Scientist: The target is a LuxR family transcriptional regulator from Clostridium: MDGTSKKQIIKEYKQREIEMGIIRIYNTITGYCFVDISNNLYKPFEGIKFQLELGRFKSKQLQKDWNIYGQEPFKFDVVEKLKIDEDATNKQDKDDLEELLQLWISSQGENLKLYD

The starting design is a 90-residue minibinder: SMKQKIGKKIIKELIKEFEEEALEFAKDALERKARGEKVSKEEFKNVLQDVAYIFLVEIKKVLKKAGIEELLMSYTEQLEEIVERVAALV

Co-folded model of the target and the binder:
């Protein structure tokens, strides 16, 4: 933690501007990546890291590598953003995000290695 | 040891603080639901897990200072138990 108090971080989380997009977790040792939609890009990896620390993350292959290598070799980034449409329903947002995810995957070519 | 005892006390307070914050998030979610907003239980649980990680980072620092890092999984599980219990309210 960069010296910002826990209370300040929680306050900022409650007041955050919400963005949506595609997140990526890239294993620099193996070249595998996990990609998923996210409807909240404010600190989008904290819950994932919590699940990985708990041992219950949904990608069993990523969980196994996390247990073997620890967090250090993994890189976390947002690879695509989608503007929030306040008139869109949650279903419309999910459908748009799933389409954006597929477009991103297709743009990466045949060398992309994906966790399941 | 005295370091270990102090560390465990600090972590107990951190976990209590997390539960209080989680309940405040639940109160907000229930008020939104009462106004007719559709509140996703899955999304609410994700919010709680985000906040849980913020607390887990602080807990890790205390565990390291106190020399009891082996207790990390136990405290991580305590945070998740709170997440599950509070998410069930929504």
């Amino acid at each position: 933690m960069d010296g910002t108090s826990k209370k300040q971080i929680i306050k900022e989380y409650k007041q955050r501007e919400i963005e949506m997009g595609i997140i990526r977790i890239y294993n620099t040792i193996t070249g595998y990546c996990f990609v998923d939609i996210s409807n909240n890009l404010y600190k989008p990896f904290e819950g994932i890291k919590f699940q990985l620390e708990l041992g219950r993350f949904k990608s069993k292959q990523l969980q196994k590598d996390w247990n073997i290598y620890g967090q250090e070799p993994f890189k976390f980034d947002v690879v695509e953003k989608l503007k929030i449409d306040e008139d869109a329903t949650n279903k419309q947002d999910k459908d748009d995000l799933e389409e954006l995810l597929q477009l991103w995957i297709s743009s990466q070519g045949e060398n992309l290695k994906l966790y399941d | 040891s005295m370091k270990q005892k102090i560390g465990k006390k600090i972590i107990k307070e951190l976990i209590k603080e997390f539960e209080e914050e989680a309940l405040e998030f639940a109160k907000d979610a229930l008020e939104r639901k009462a106004r007719g907003e559709k509140v996703s239980k899955e999304e609410f649980k994700n919010v709680l897990q985000d906040v849980a990680y913020i607390f887990l980072v602080e807990i890790k620092k205390v565990l390291k200072k106190a020399g009891i890092e082996e207790l990390l999984m136990s405290y991580t599980e305590q945070l998740e138990e709170i997440v599950e219990r509070v998410a069930a309210l929504v």

Where do they meet?

Colleague: The structures and binding effects here are all computed, and none is measured. The site has two main patches. Binder helices 1 and 2 cover target K6, I9, I10, Y13 and K14, while helices 2 and 3 surround target F50, alongside E53 and L54.

Scientist: What happens with A52Y and I54W together in binder helix 2?

Colleague: The pair is computed to be strongly unfavorable. In the start, binder A52 rests against target F50, and I54 against target I9. Two large rings may overfill those spaces, but the variant has no reliable pose, and the blame can't be divided.

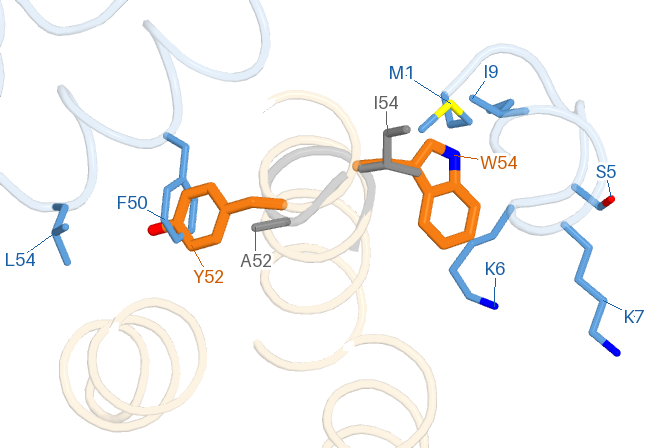
A52Y and I54W laid onto the starting pose near target K6, I9, F50 and L54, with old side chains gray, new ones orange and target residues blue. Here and below, any dashes link polar atoms that lie close in one sampled model; only those that persist from model to model count as bonds in the text.

Scientist: And A52I alone?

Colleague: That too is computed to be strongly unfavorable. The binder's placement becomes uncertain, so the new contacts are unknown. I infer that the space beside target F50 admits alanine's methyl group but not a bulky, branched side chain.

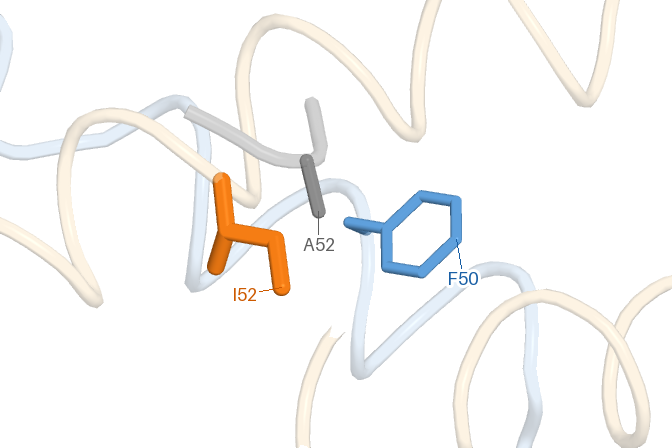
A52I beside target F50.

Scientist: What about L79N in helix 3?

Colleague: It is computed to be unfavorable by a wide margin. Binder L79 also lies against target F50, and no dependable pose emerges with asparagine. A polar amide is probably a poor substitute for leucine's nonpolar surface next to that ring.

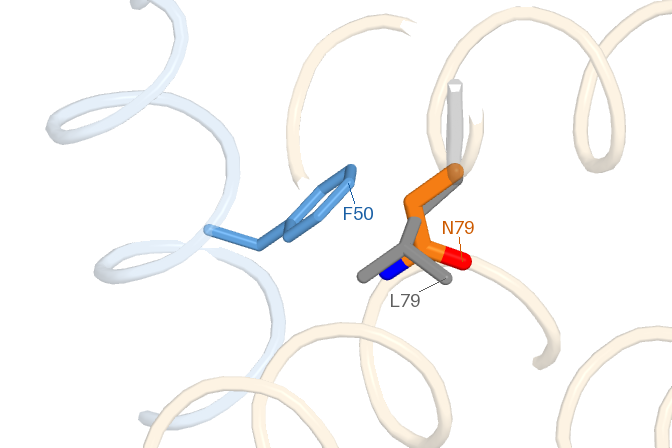
L79N laid onto the starting pose, with target F50.

Scientist: How does V57Y in helix 2 fare?

Colleague: This change is computed to be unfavorable. Binder V57 has no consistent target contact, and the variant can't be placed with confidence, so contacts don't explain the result.

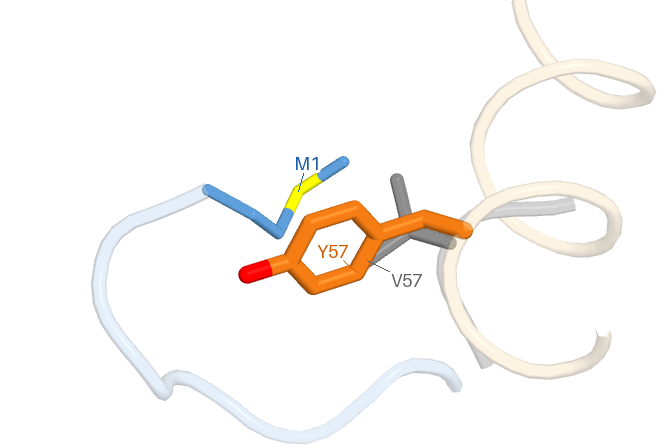
V57Y with target M1.

Scientist: Suppose E17W in helix 1 is combined with T76M in helix 3.

Colleague: Together they are computed to be unfavorable. Binder E17 forms a salt bridge with target K6, and T76 nestles among target F50, E53 and L54. Lost charge pairing or added bulk could be responsible, but the pose is too uncertain to tell.

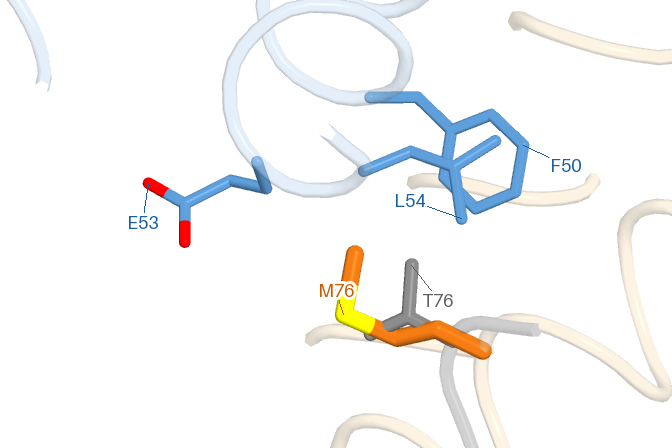
T76M among target F50, E53 and L54.

Scientist: What does Y53N do in helix 2?

Colleague: The effect is computed to be very unfavorable. Binder Y53 spreads across target E46, K49 and F50. The much smaller asparagine presumably can't cover that surface, and the variant has no trustworthy pose.

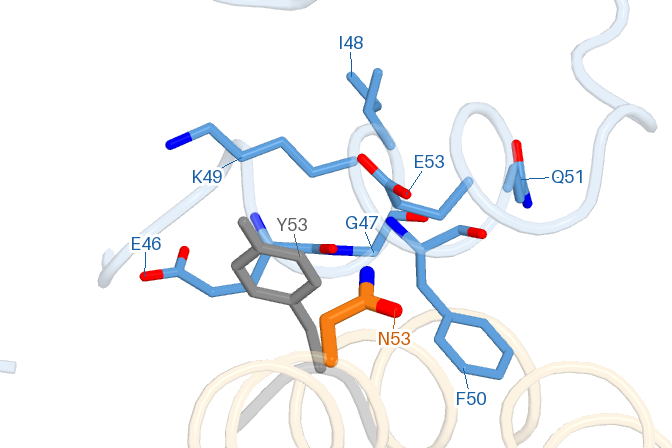
Y53N laid onto the starting pose near target E46, K49 and F50.

Scientist: And T76Y by itself?

Colleague: It is computed to be unfavorable, with the binding arrangement unresolved. Threonine fits against target F50, E53 and L54, where tyrosine may be too large. That agrees with the methionine variant, although it carries a second change.

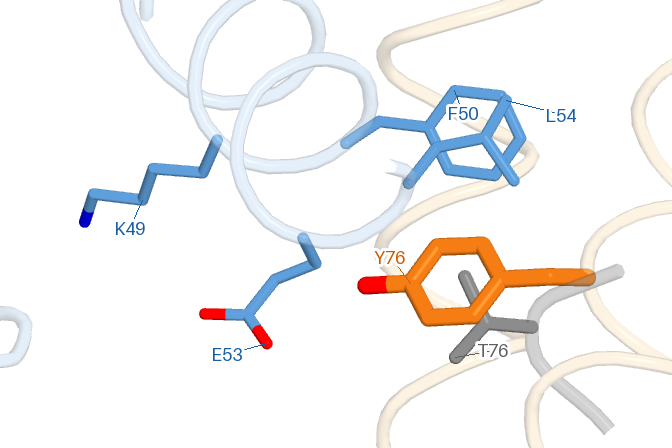
T76Y with target K49, F50, E53 and L54.

Scientist: What about E43N in helix 2?

Colleague: That is computed to be about neutral, so the start remains the running best. Either side chain only grazes target N39, which suggests the charge matters little here. Elsewhere, binder E58 comes against target K6 without evident benefit.

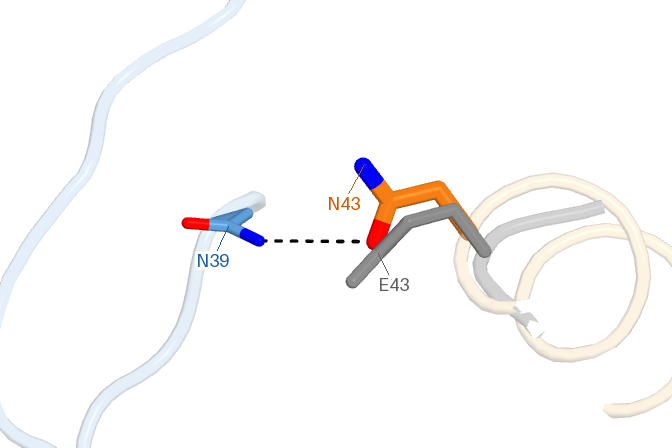
E43N near target N39.

Scientist: And the same substitution in helix 3, E80N?

Colleague: This one is computed to be favorable, and becomes the running best. Both residues lie against target F50 and L54, so the partners are unchanged. A neutral amide may be easier to hold beside those nonpolar groups than a carboxylate, which is costly to strip of water.

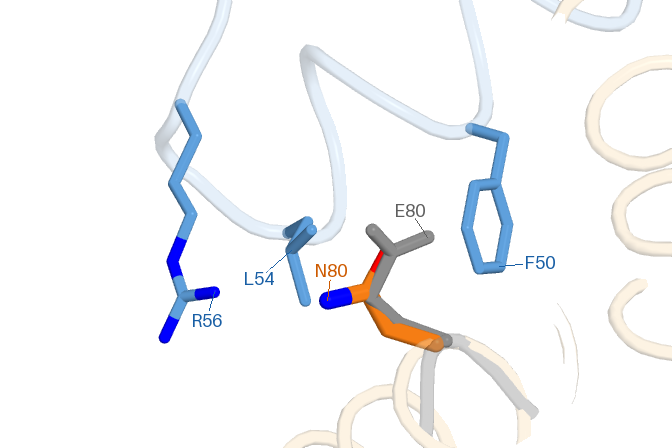
E80N with target F50, L54 and R56.

Scientist: Keeping N80, what do E21V and E43D do?

Colleague: They are computed to be strongly favorable, and both carry forward. In helix 1, binder E21 touches target I10, whereas V21 touches K6 as well. Valine plausibly suits I10 and the hydrocarbon stem of K6. Binder D43 keeps the hydrogen bond to target N39 that E43 makes in the N80 design.

The surroundings shift too. Binder E20 replaces E17 in the salt bridge to target K6, V51 reaches target I9, F55 moves from target K6 to M1, and F25 leaves target K14. Neither change appears alone, so the credit belongs to the pair.

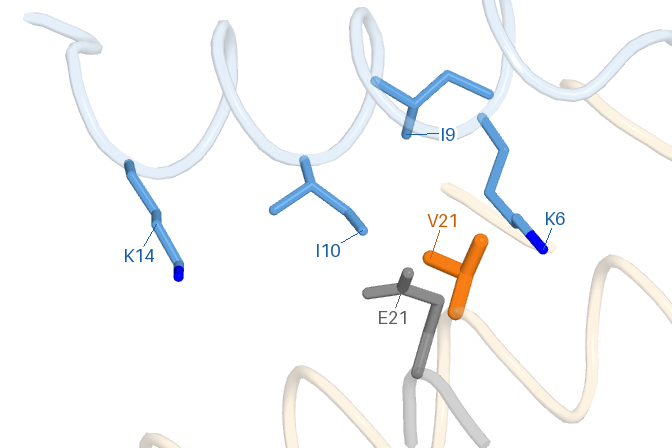
E21V with target K6, I9, I10 and K14.

Scientist: On that design, how does F25Y in helix 1 fare?

Colleague: Adding the hydroxyl is computed to be unfavorable. The ring still meets target I10 and Y13, and gains a hydrogen bond to the backbone of target I9, which may not repay the cost of burying a polar group. Elsewhere, binder K61 pairs with target D2, but like charges also approach: binder R32 to target R16, and binder E58 to target D2. The cause is therefore uncertain.

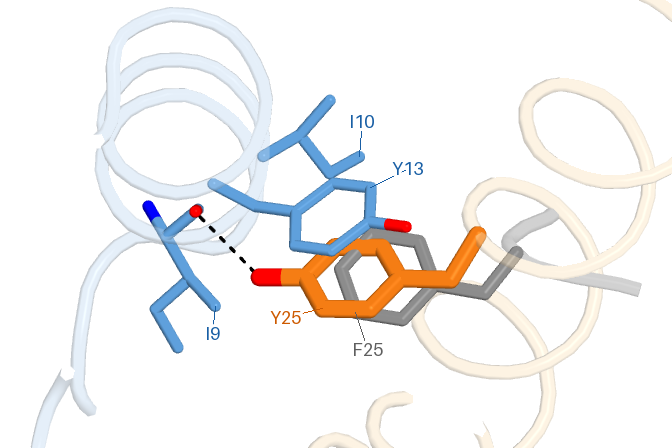
F25Y with target I9, I10 and Y13.

Scientist: What about K38T in the binder's loop?

Colleague: It is computed to make little difference, and K38 stays. Lysine only brushes target N90, and threonine has no lasting contact, so there seems little to lose. Binder E58 also settles against the like-charged target D2.

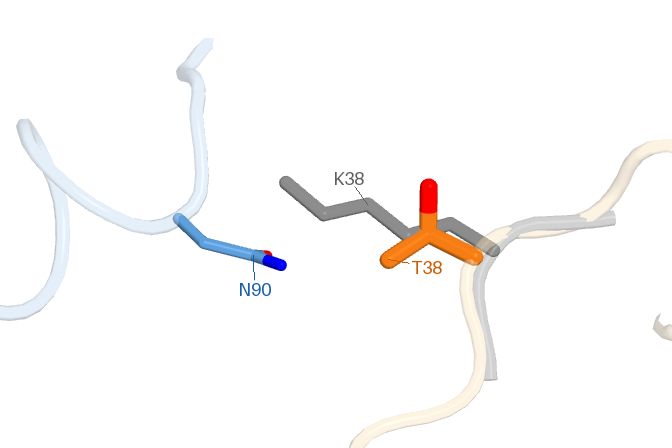
K38T near target N90.

Scientist: And F25I with M73W?

Colleague: The combination is computed to be roughly neutral, and isn't kept. Binder I25 retains target Y13 but loses I10. In helix 3, M73 skims target E53 and L54, while W73 hydrogen-bonds to the L54 backbone. Binder E17 also picks up target M1 and K6, and D28 picks up target K14. Gains and losses may cancel.

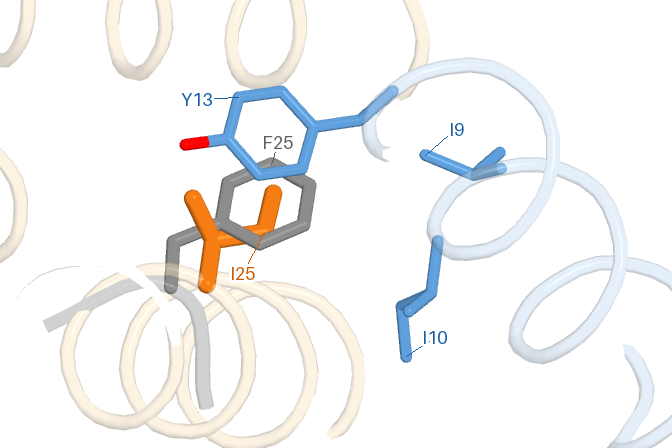
F25I with target I9, I10 and Y13.

Scientist: What does F25M do alone?

Colleague: Again the effect is computed to be about neutral, so F25 remains. Methionine holds target Y13 and gives up I10. Binder E17 meets target K6, D28 meets target Y13, and R32 nears the like-charged target R16. Taken together, the variants suggest that position 25 accepts several nonpolar shapes more readily than a hydroxyl.

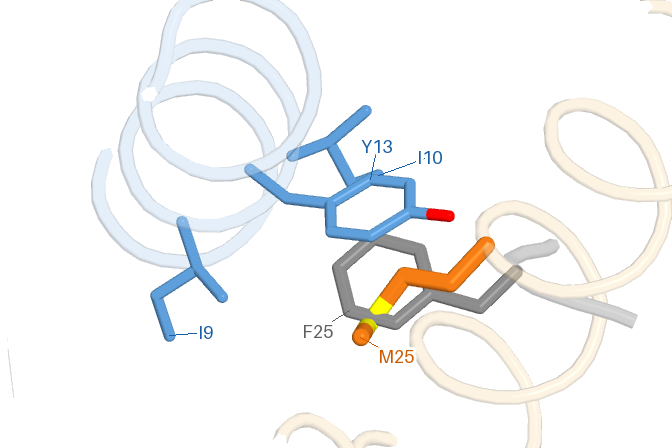
F25M with target I9, I10 and Y13.

Scientist: How about D50G in helix 2?

Colleague: It is computed to be favorable, and joins the running best. Binder D50 lies against target Y13 and E46, hydrogen-bonding to Y13 and the G47 backbone. Glycine gives up those bonds and makes only glancing contact with target K43, E46 and G47. Perhaps removing a partly buried acid beside target E46 outweighs the loss. Binder F25 also gains target Y42, and K38 bonds to the backbone of target D85, though R32 sits near target R16.

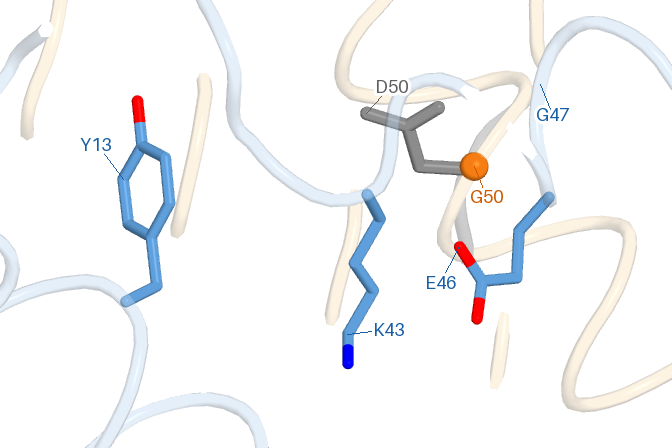
D50G with target Y13, K43, E46 and G47.

Scientist: With G50 in place, what do N46D and A52K do in that helix?

Colleague: This variant is computed to be strongly unfavorable. Binder position 46 shifts its faint contacts from target G47 and Q51 to N39 and N40. K52 loses alanine's contact with target F50, and binder Q49 loses both target F50 and Q51, including its hydrogen bond. New contacts from binder K38 to target E86 and from Y53 to target G47 don't compensate. The result fits a need for a small residue at 52, but N46D may contribute.

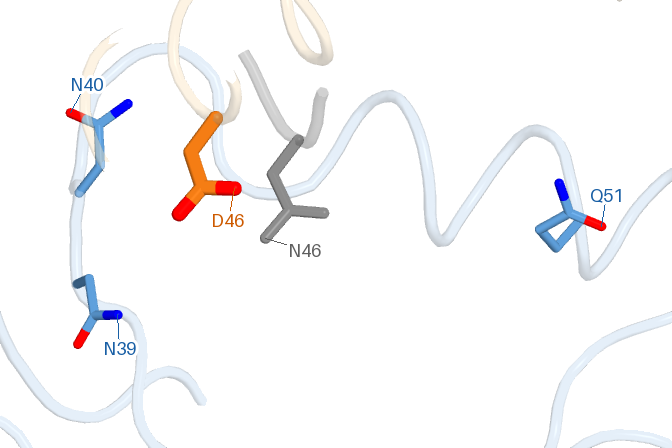
N46D with target N39, N40 and Q51.

Scientist: And R35K in helix 1?

Colleague: The swap is computed to be essentially neutral, and isn't retained. It preserves the charge, and neither residue steadily engages the target. Elsewhere, binder Q49 gains target G47 while F55 loses target M1.

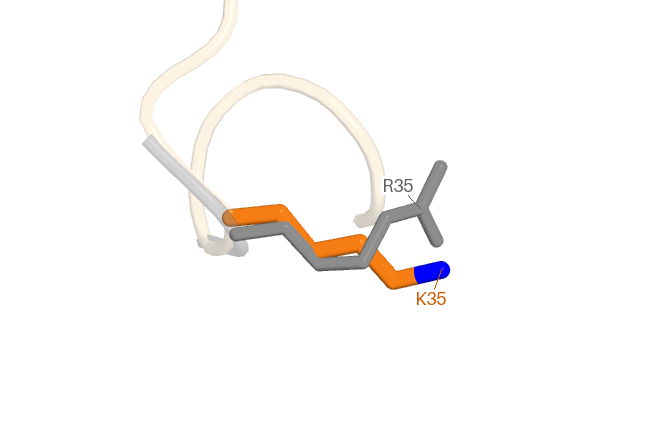
R35K, with no target residue close enough to be drawn.

Scientist: What about L56W and E58F in helix 2?

Colleague: They are computed to leave things about level, so the running best stands. Binder W56 covers target F50 and E53 as leucine does, and F58 rests on target M1, which glutamate scarcely reaches. Binder Q49 gains target G47, but K60 loses its salt bridge to target E53, possibly offsetting the added packing.

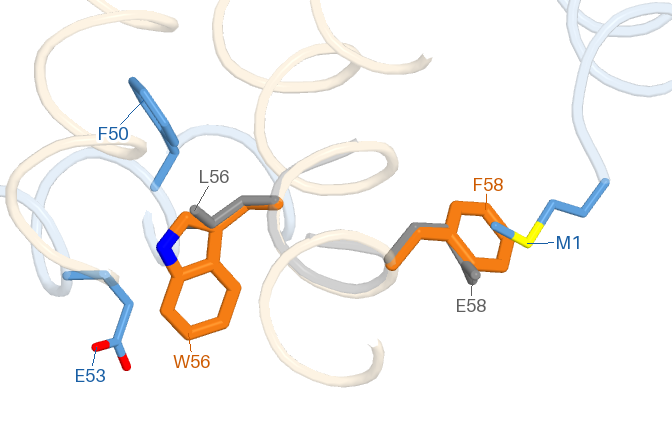
L56W and E58F with target M1, F50 and E53.

Scientist: Which design is best overall?

Colleague: The one carrying E21V, E43D, D50G and E80N. It is computed to be far more favorable than the start, with a confidently predicted interface: SMKQKIGKKIIKELIKEFEEVALEFAKDALERKARGEKVSKEDFKNVLQGVAYIFLVEIKKVLKKAGIEELLMSYTEQLNEIVERVAALV

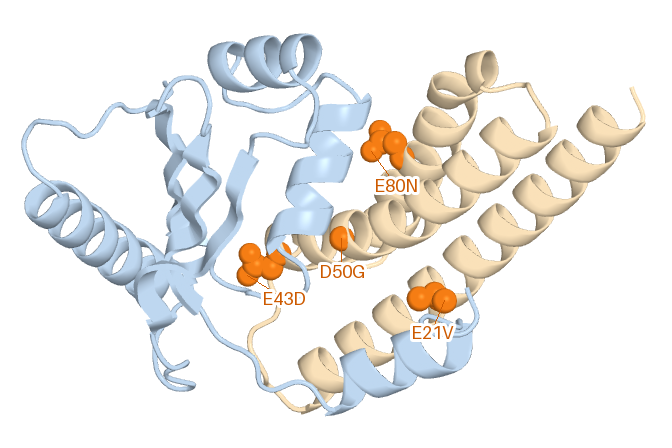
The whole final complex, with the target pale blue, the binder pale orange and side chains that differ from the start as orange spheres.

Scientist: So what does this target want from a binder?

Colleague: The predictions favor a close, largely uncharged fit around target F50. On the binder, that means small A52, aromatic Y53, nonpolar L56 and L79, compact T76 and neutral N80. At the rim, binder Q49 hydrogen-bonds to target Q51, and K60 pairs with target E53.

At the patch around target I9, I10 and Y13, they favor nonpolar packing from binder V21, F25, V47 and F55, although the evidence for V21 comes jointly with D43. Binder E20 and E24 supply acids for target K6 and K14, while position 50, near target E46, does better with glycine than aspartate.

They argue against enlarging binder positions 52 or 76, putting asparagine at 53 or 79, or putting tyrosine at 25 or 57. An extra hydrogen bond or a larger ring is not enough by itself to improve predicted binding.